# Fitting a minibinder to a MarR-type domain

The surface this binder covers belongs to a bacterial MarR-type helix-turn-helix domain. It spans helices, strands and loops, and is rich in arginine. Structures and changes in binding all come from computer prediction, not from laboratory measurement.

Target sequence: MNPRRAGHEVAWTFLTNHALVLLCLARNPEARMRDVASSVGITERAVQKIVADLEEAGYLTRSRDGRRNRYALHPNTPLRHPLECHKNADSLLALVLEPSK

Starting binder, 79 residues: SPKNMSRKERVEQYNMLIDMLVDTIAYILREYEDEEDEEEYESIMEAAGKADEDDPEELEKIKDMLIDLLIKMLKKLNQ

Folding the sequences together gives this model.
């Protein structure tokens, strides 16, 4: 089985892989990238590229706390697409950080 | 072996090698948890995430770092 395809049984999903990686790190700021990759269903190399993209765009900061990376999220950074840019990342992060009532 | 490969051919080959090396190293790390190797692997992968996937010189550096790590890991396994 190709690891890049493990866990993909739906025809499509609403969120891009960039959004899914950001949400994984919101739930677990000390996640190993191998675990994020498994959760999203893409390669670890793809996750690292996405994390670099997110860091460059100002959505997260990577730091090392002891032997493990820690990812600080920046929820007040505007979303990038013209349809979304009136909202900040906190609107996206609400999917995982605020329980549904 | 060195032929006068085009830039595009070098990019394709190095990316393929990197993917193979990453798969192999990740398999060994899941089997033999070694904190020092894990730290080095994560550092290399962070650099890989920032590398220009169309720049063969950057890709070659990532490939070389992964090869060096794999060799060290395999030497430990043979002890």
């Amino acid at each position: 089985m190709n690891p890049r395809r493990a866990g993909h049984e739906v025809a499509w999903t609403f969120l891009t892989n960039h959004a899914l990686v950001l949400l994984c790190l919101a739930r677990n700021p000390e996640a190993r990238m191998r675990d994020v990759a498994s959760s999203v269903g893409i390669t670890e190399r793809a996750v690292q590229k996405i994390v670099a993209d997110l860091e460059e765009a100002g959505y997260l900061t990577r730091s090392r706390d002891g032997r493990r990376n820690r990812y600080a999220l920046h929820p007040n950074t505007p979303l990038r697409h013209p349809l979304e840019c009136h909202k900040n990342a906190d609107s996206l992060l609400a999917l995982v950080l605020e329980p549904s009532k | 072996s060195p032929k006068n490969m085009s830039r595009k051919e070098r990019v394709e080959q190095y990316n393929m090698l990197i993917d193979m090396l990453v798969d192999t190293i990740a398999y060994i790390l899941r089997e033999y948890e070694d904190e020092e190797d894990e730290e080095e692997y994560e550092s290399i992968m962070e650099a890989a995430g920032k590398a220009d996937e169309d720049d063969p010189e950057e890709l070659e550096k990532i490939k070389d770092m992964l090869i060096d790590l794999l060799i060290k890991m395999l030497k430990k396994l043979n002890q």

The binder meets this surface with two helices: the first lies against target R45, while the second runs past target R32, R34, E44, Q48, R62 and R67. Every substitution is in the binder, and each mutant is compared with the incumbent, the best design so far.

## Mutant 1

Problem: Binder E38 forms salt bridges with target R32 and R34, Y41 hydrogen-bonds to target E44, and E53 grazes target R45. Does E38→R + Y41→F + E53→Y cost any binding?

Solution: Yes, predicted binding falls sharply, and no reliable pose emerges. Plausibly, arginine repels the target's arginines, while phenylalanine lacks the hydroxyl for a hydrogen bond. The starting design stays.

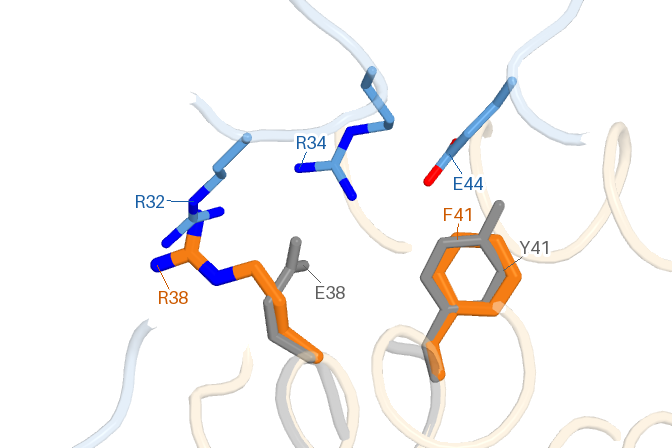
E38→R + Y41→F laid onto the earlier pose near target R32, R34 and E44, with old side chains gray, new ones orange and target residues blue. Throughout, dashed lines are the polar contacts of just the one model drawn; a bond that most other predictions lack is treated as absent in the text.

## Mutant 2

Problem: Binder L29 brushes target R34, Y41 rests on target E44, and G49 lightly meets target Q48, K49 and A52. How does L29→Q + Y41→K + G49→W affect the bound state?

Solution: The modelled complex is greatly destabilised, its geometry uncertain. Tryptophan may not fit where glycine sat. The incumbent stands.

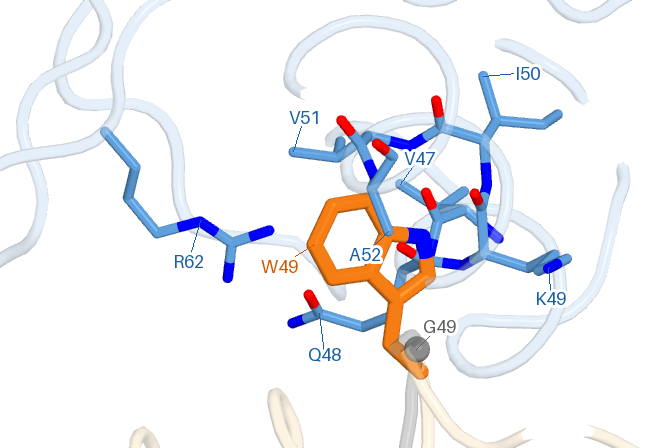
G49→W laid onto the earlier pose near target Q48, K49 and A52.

## Mutant 3

Problem: On the second helix, E42 hydrogen-bonds to target Q48 but sits near the like-charged target E44; S43 and A48 have no steady partners. Which binds more strongly, E42→S + S43→D + A48→L or the incumbent?

Solution: The mutant is predicted to be stronger, and all three substitutions carry forward. S42 hydrogen-bonds to target N69, D43 pairs with target R64, and L48 packs against target R45. Relieved repulsion and added contacts probably both help.

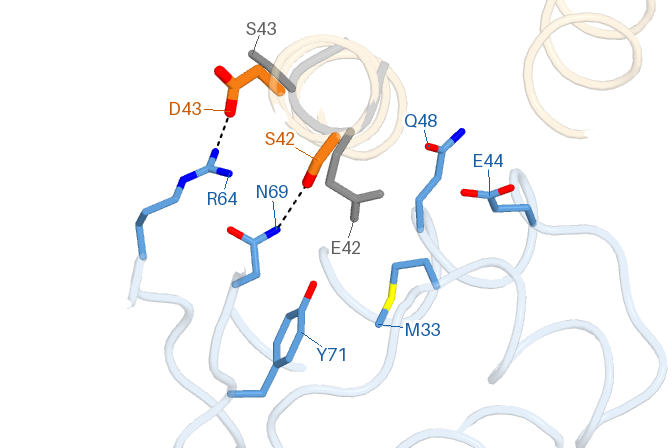
E42→S + S43→D near target E44, Q48, R64 and N69.

## Mutant 4

Problem: Binder I18 skims target R45, L48 leans on it, and S42 bonds to target N69. Is there a price for I18→W + S42→H + L48→Q?

Solution: Yes, a large predicted loss, with no dependable pose. Histidine may crowd serine's site, and glutamine gives up a hydrophobic surface. Nothing is kept.

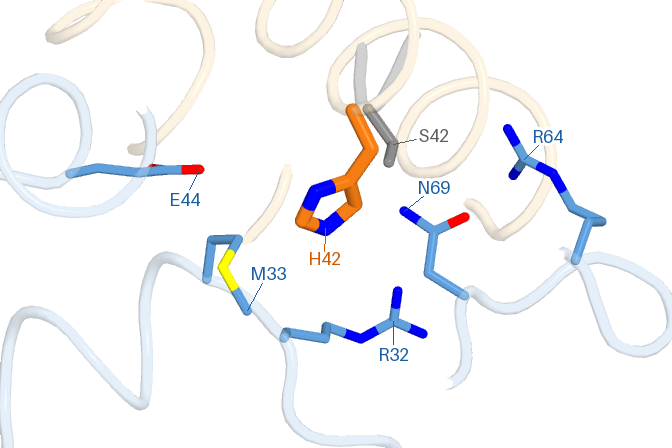
S42→H laid onto the earlier pose near target E44, R64 and N69.

## Mutant 5

Problem: Binder D19 pairs with target R45, Y41 bonds to target E44, and M45 packs against target E44 and Q48. What does D19→E + Y41→M + M45→W do to the complex?

Solution: It is strongly destabilised in the prediction, with no settled arrangement. Losing the hydroxyl and forcing in a bulky ring are both plausible causes. The incumbent remains.

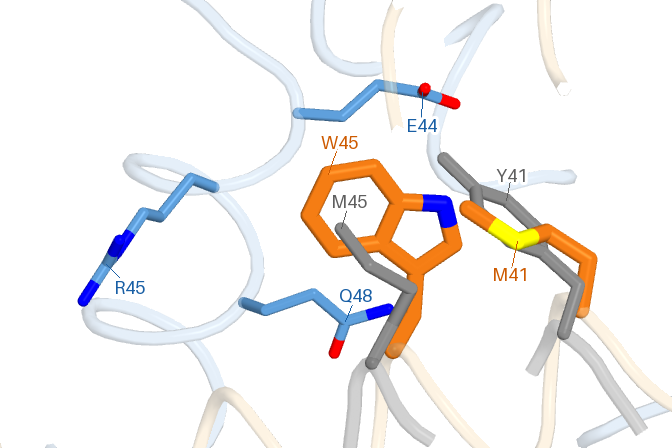
M45→W + Y41→M near target E44, R45 and Q48.

## Mutant 6

Problem: Binder R30 lies against the like-charged target R34. In the loops, E33 has no steady partner and E53 grazes target K49. How does R30→F + E33→P + E53→P rank against the incumbent?

Solution: The incumbent is predicted to bind more strongly and stays. None of the new residues holds a target contact. Phenylalanine removes a repulsion but also the packing, and the prolines may constrain the loops unfavorably.

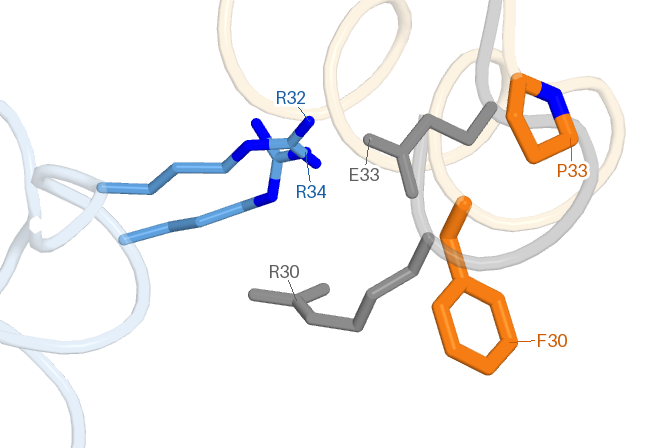
R30→F + E33→P near target R32 and R34.

## Mutant 7

Problem: Binder D19 bridges to target R45, E39 rests on target R67, and E46 lies on target R62, near target E55. Does D19→I + E39→R + E46→I sacrifice binding?

Solution: Yes, predicted binding drops steeply, leaving the pose unresolved. Removing three acids and adding a base probably suits this positive surface poorly. The mutant is discarded.

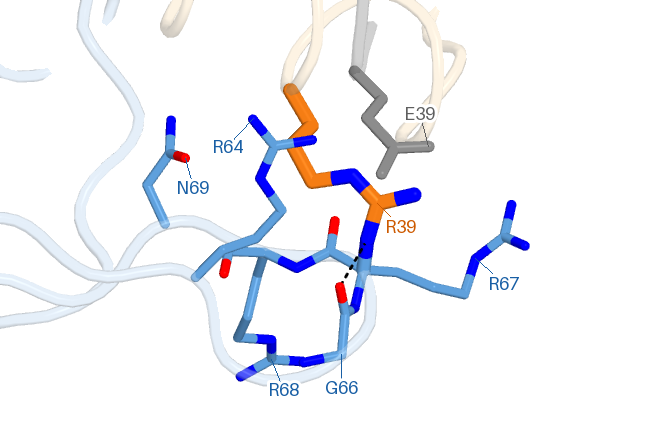
E39→R near target R64 and R67.

## Mutant 8

Problem: Binder E35 pairs with target R32, and M45 covers target E44 and Q48. How would you characterise the impact of E35→Y + M45→S?

Solution: The computed bound state is destabilised, so the incumbent holds. Y35 packs on target R67, and S45 hydrogen-bonds to target Q48. These apparently do not repay a lost salt bridge and methionine's broader packing.

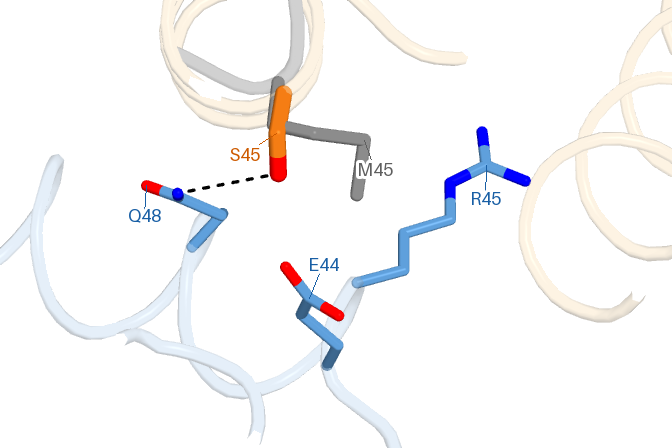
M45→S near target E44, R45 and Q48.

## Mutant 9

Problem: Binder M45 sits against target E44 and Q48, while E53 just reaches target K49. Which binds better, M45→F + E53→P or the incumbent?

Solution: The incumbent stays, by a wide predicted margin; the mutant finds no convincing pose. Mutant 6 carried the same proline with a smaller loss, so suspicion falls on phenylalanine, which is less adaptable than methionine.

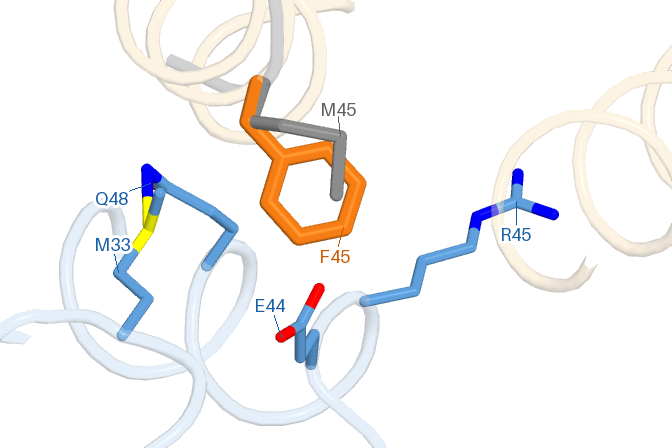
M45→F near target E44, R45 and Q48.

## Mutant 10

Problem: Binder E35 bridges to target R32, E36 brushes target R67, and G49 skims target Q48, K49 and A52. Does E35→Q + E36→D + G49→N cost anything?

Solution: Yes, much predicted binding is lost, along with any trustworthy pose. Glutamine cannot form the salt bridge, and position 49 may again lack room for a side chain. None is retained.

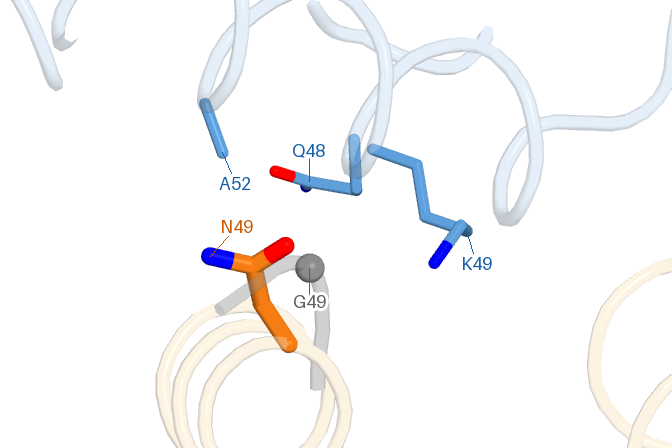
G49→N near target Q48, K49 and A52.

## Mutant 11

Problem: Binder R30 faces target R34, and Y41 both packs on and hydrogen-bonds to target E44. How does the bound state respond to R30→E + Y41→K?

Solution: It is predicted to be destabilised, and the incumbent remains. Yet E30 pairs with target R34, and K41 with target E44. The contacts do not readily explain the loss, though tyrosine's packing may be worth more than a salt bridge.

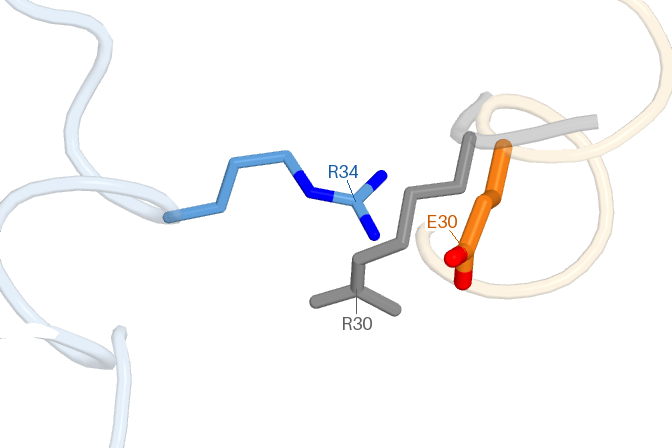
R30→E beside target R34.

## Mutant 12

Problem: Binder E46 rests on target R62 near target E55, and binder K50 pairs with that E55. Where does E46→L + K50→L rank against the incumbent?

Solution: Far below it in predicted binding, with no reliable pose, so it is dropped. Leucine cannot replace lysine's salt bridge, and a branched hydrophobic side chain may fit position 46 badly.

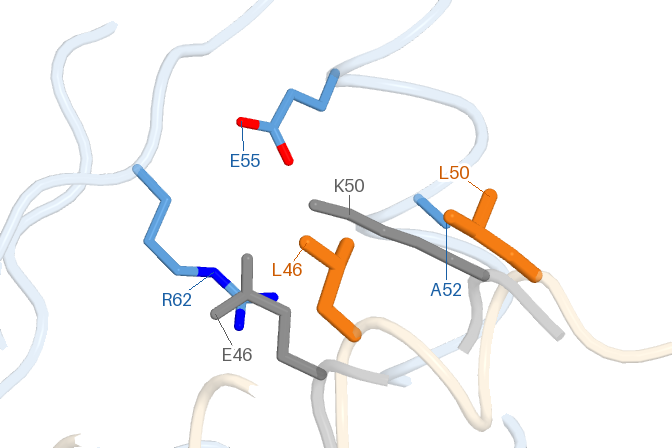
E46→L + K50→L near target A52, E55 and R62.

## Mutant 13

Problem: Binder N15 hydrogen-bonds to target R45, E39 lies on target R67, and S42 bonds to target N69. Does binding suffer with N15→H + E39→Y + S42→Q?

Solution: Yes, predicted binding weakens, and the incumbent stays. H15 still bonds to target R45, Y39 packs on target R64 and R67, and Q42 switches to target E44 and Q48. Losing an acid and the N69 bond may outweigh these contacts.

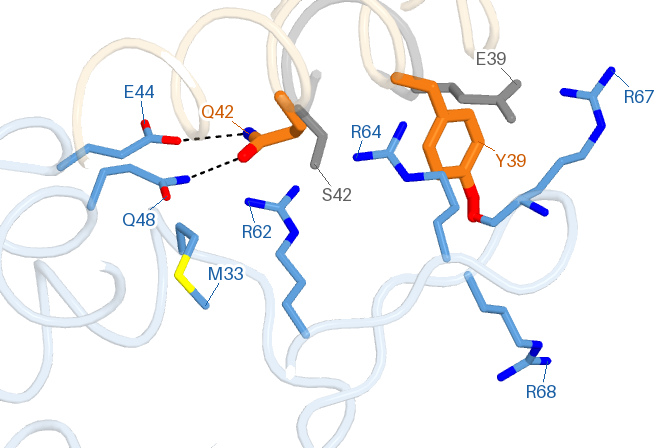
E39→Y + S42→Q near target E44, Q48, R64 and R67.

## Mutant 14

Problem: Binder R30 still confronts target R34, while E35 pairs with target R32. What is the effect of R30→D + E35→D on the complex?

Solution: The modelled complex is stabilised, and both substitutions carry forward. D30 bridges to target R32 and R34, and D35 to target R67, although binder E38 lets go of R32. Turning repulsion into attraction likely helps. Mutant 11's acid at position 30 may have been masked by its loss of Y41.

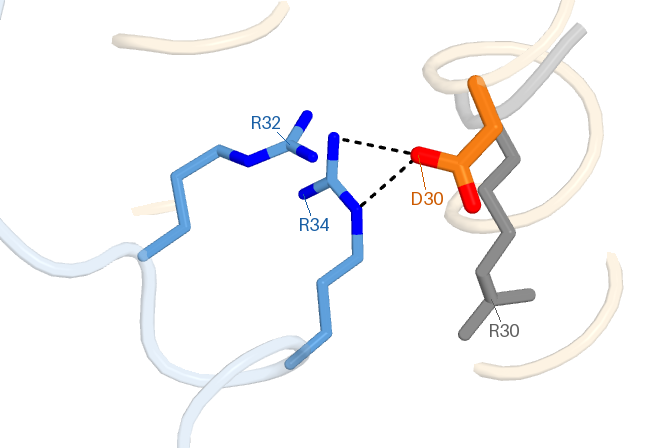
R30→D near target R32 and R34.

## Mutant 15

Problem: Binder E12, E36 and D54 have no steady target contacts. Which binds more strongly, E12→V + E36→D + D54→Q or the incumbent?

Solution: The mutant appears stronger in the prediction and becomes the incumbent. D36 forms a salt bridge with target R67, while V12 and Q54 stay out of contact. That bridge is a plausible cause, but it is not tested alone, and D36 did not rescue mutant 10.

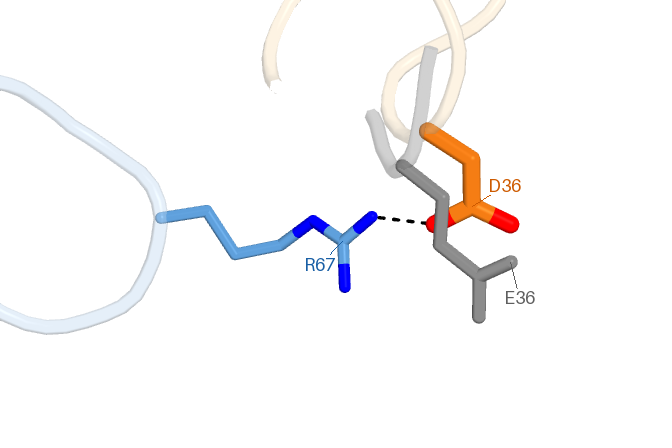
E36→D beside target R67.

## Mutant 16

Problem: Binder D30 pairs with target R34, D35 now only brushes target R67, and D36 bridges to it. Does D30→R + D35→E + D36→E cost any binding?

Solution: Yes, predicted binding declines, so the aspartates stay. R30 again faces the like-charged target R34, E35 only grazes R67, and E36 loses its partner. Binder E38 regains target R32, but E39 releases target R64. The short acids seem better placed as a group.

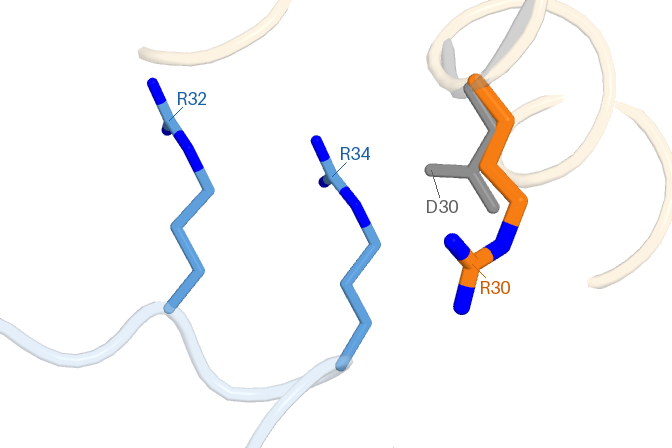
D30→R near target R32 and R34.

## Mutant 17

Problem: Binder D30 and E38 both pair with target R34, and S42 hydrogen-bonds to target R62 and N69. How does D30→W + E38→S + S42→H alter the bound state?

Solution: It is greatly destabilised in the model, and the incumbent stands. W30 packs on target R34, S38 loses contact, and H42 only skims target R64 and R67. Binder D36 and E39 also lose their salt bridges, suggesting that the disruption spreads along the helix.

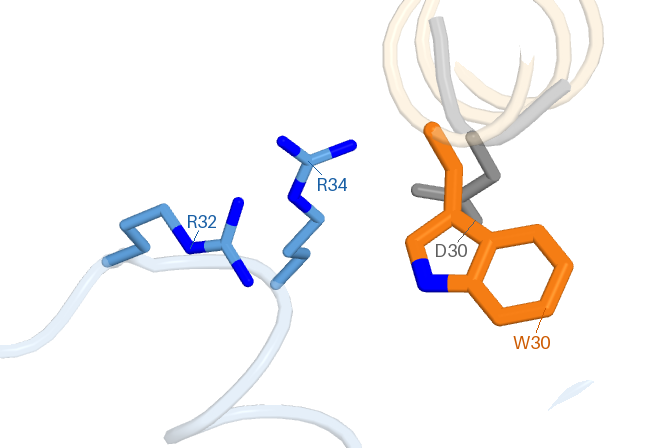
D30→W near target R32 and R34.

## Mutant 18

Problem: On the first helix, V22 and D23 lack steady partners. Binder E46 bridges to target R62 but lies near the like-charged target E55. How does V22→I + D23→P + E46→A rank against the incumbent?

Solution: The mutant is predicted to bind more strongly and is adopted. I22 reaches target R45, P23 makes no steady contact, and A46 still packs on target R62. Added packing and relief from repulsion may outweigh the lost bridge, with alanine perhaps fitting where isoleucine and leucine did not.

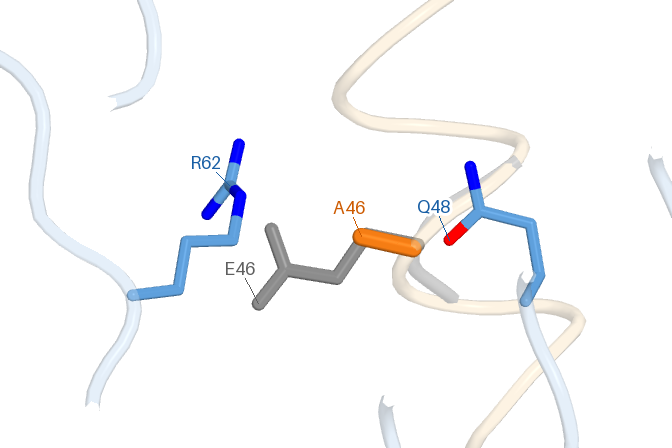
E46→A near target Q48 and R62.

## What this target wants

The best design combines mutants 3, 14, 15 and 18. It has a confidently modelled interface and far better predicted binding than the start.

Final binder: SPKNMSRKERVVQYNMLIDMLIPTIAYILDEYEDDDDEEEYSDIMAALGKADEQDPEELEKIKDMLIDLLIKMLKKLNQ

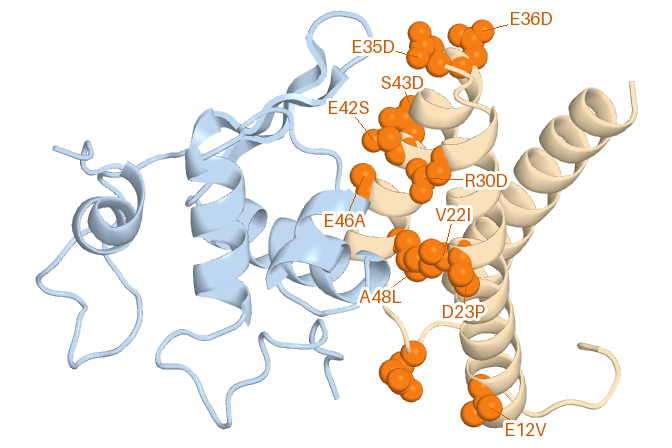
The final complex, with the target pale blue, the binder pale orange and side chains that differ from the start as orange spheres.

Because substitutions came in groups, preferences at single positions are inferences. The predictions favor acids facing the target's arginines: binder D30 and E38 at R32 and R34, D35 and D36 at R67, and E39 and D43 at R64. Target R45 takes a mixed setting, with polar partners in binder N15, D19 and E53 and hydrophobic packing from I22 and L48.

Along the second helix, the predictions favor tyrosine at 41 against target E44, serine at 42 for target N69, and flexible methionine at 45 over target E44 and Q48. They also favor small residues at 46 and 49, and lysine at 50 opposite target E55. They argue against positive charges beside the target's arginines, replacing Y41, aromatic rings at 45, and larger side chains at 42, 46 or 49.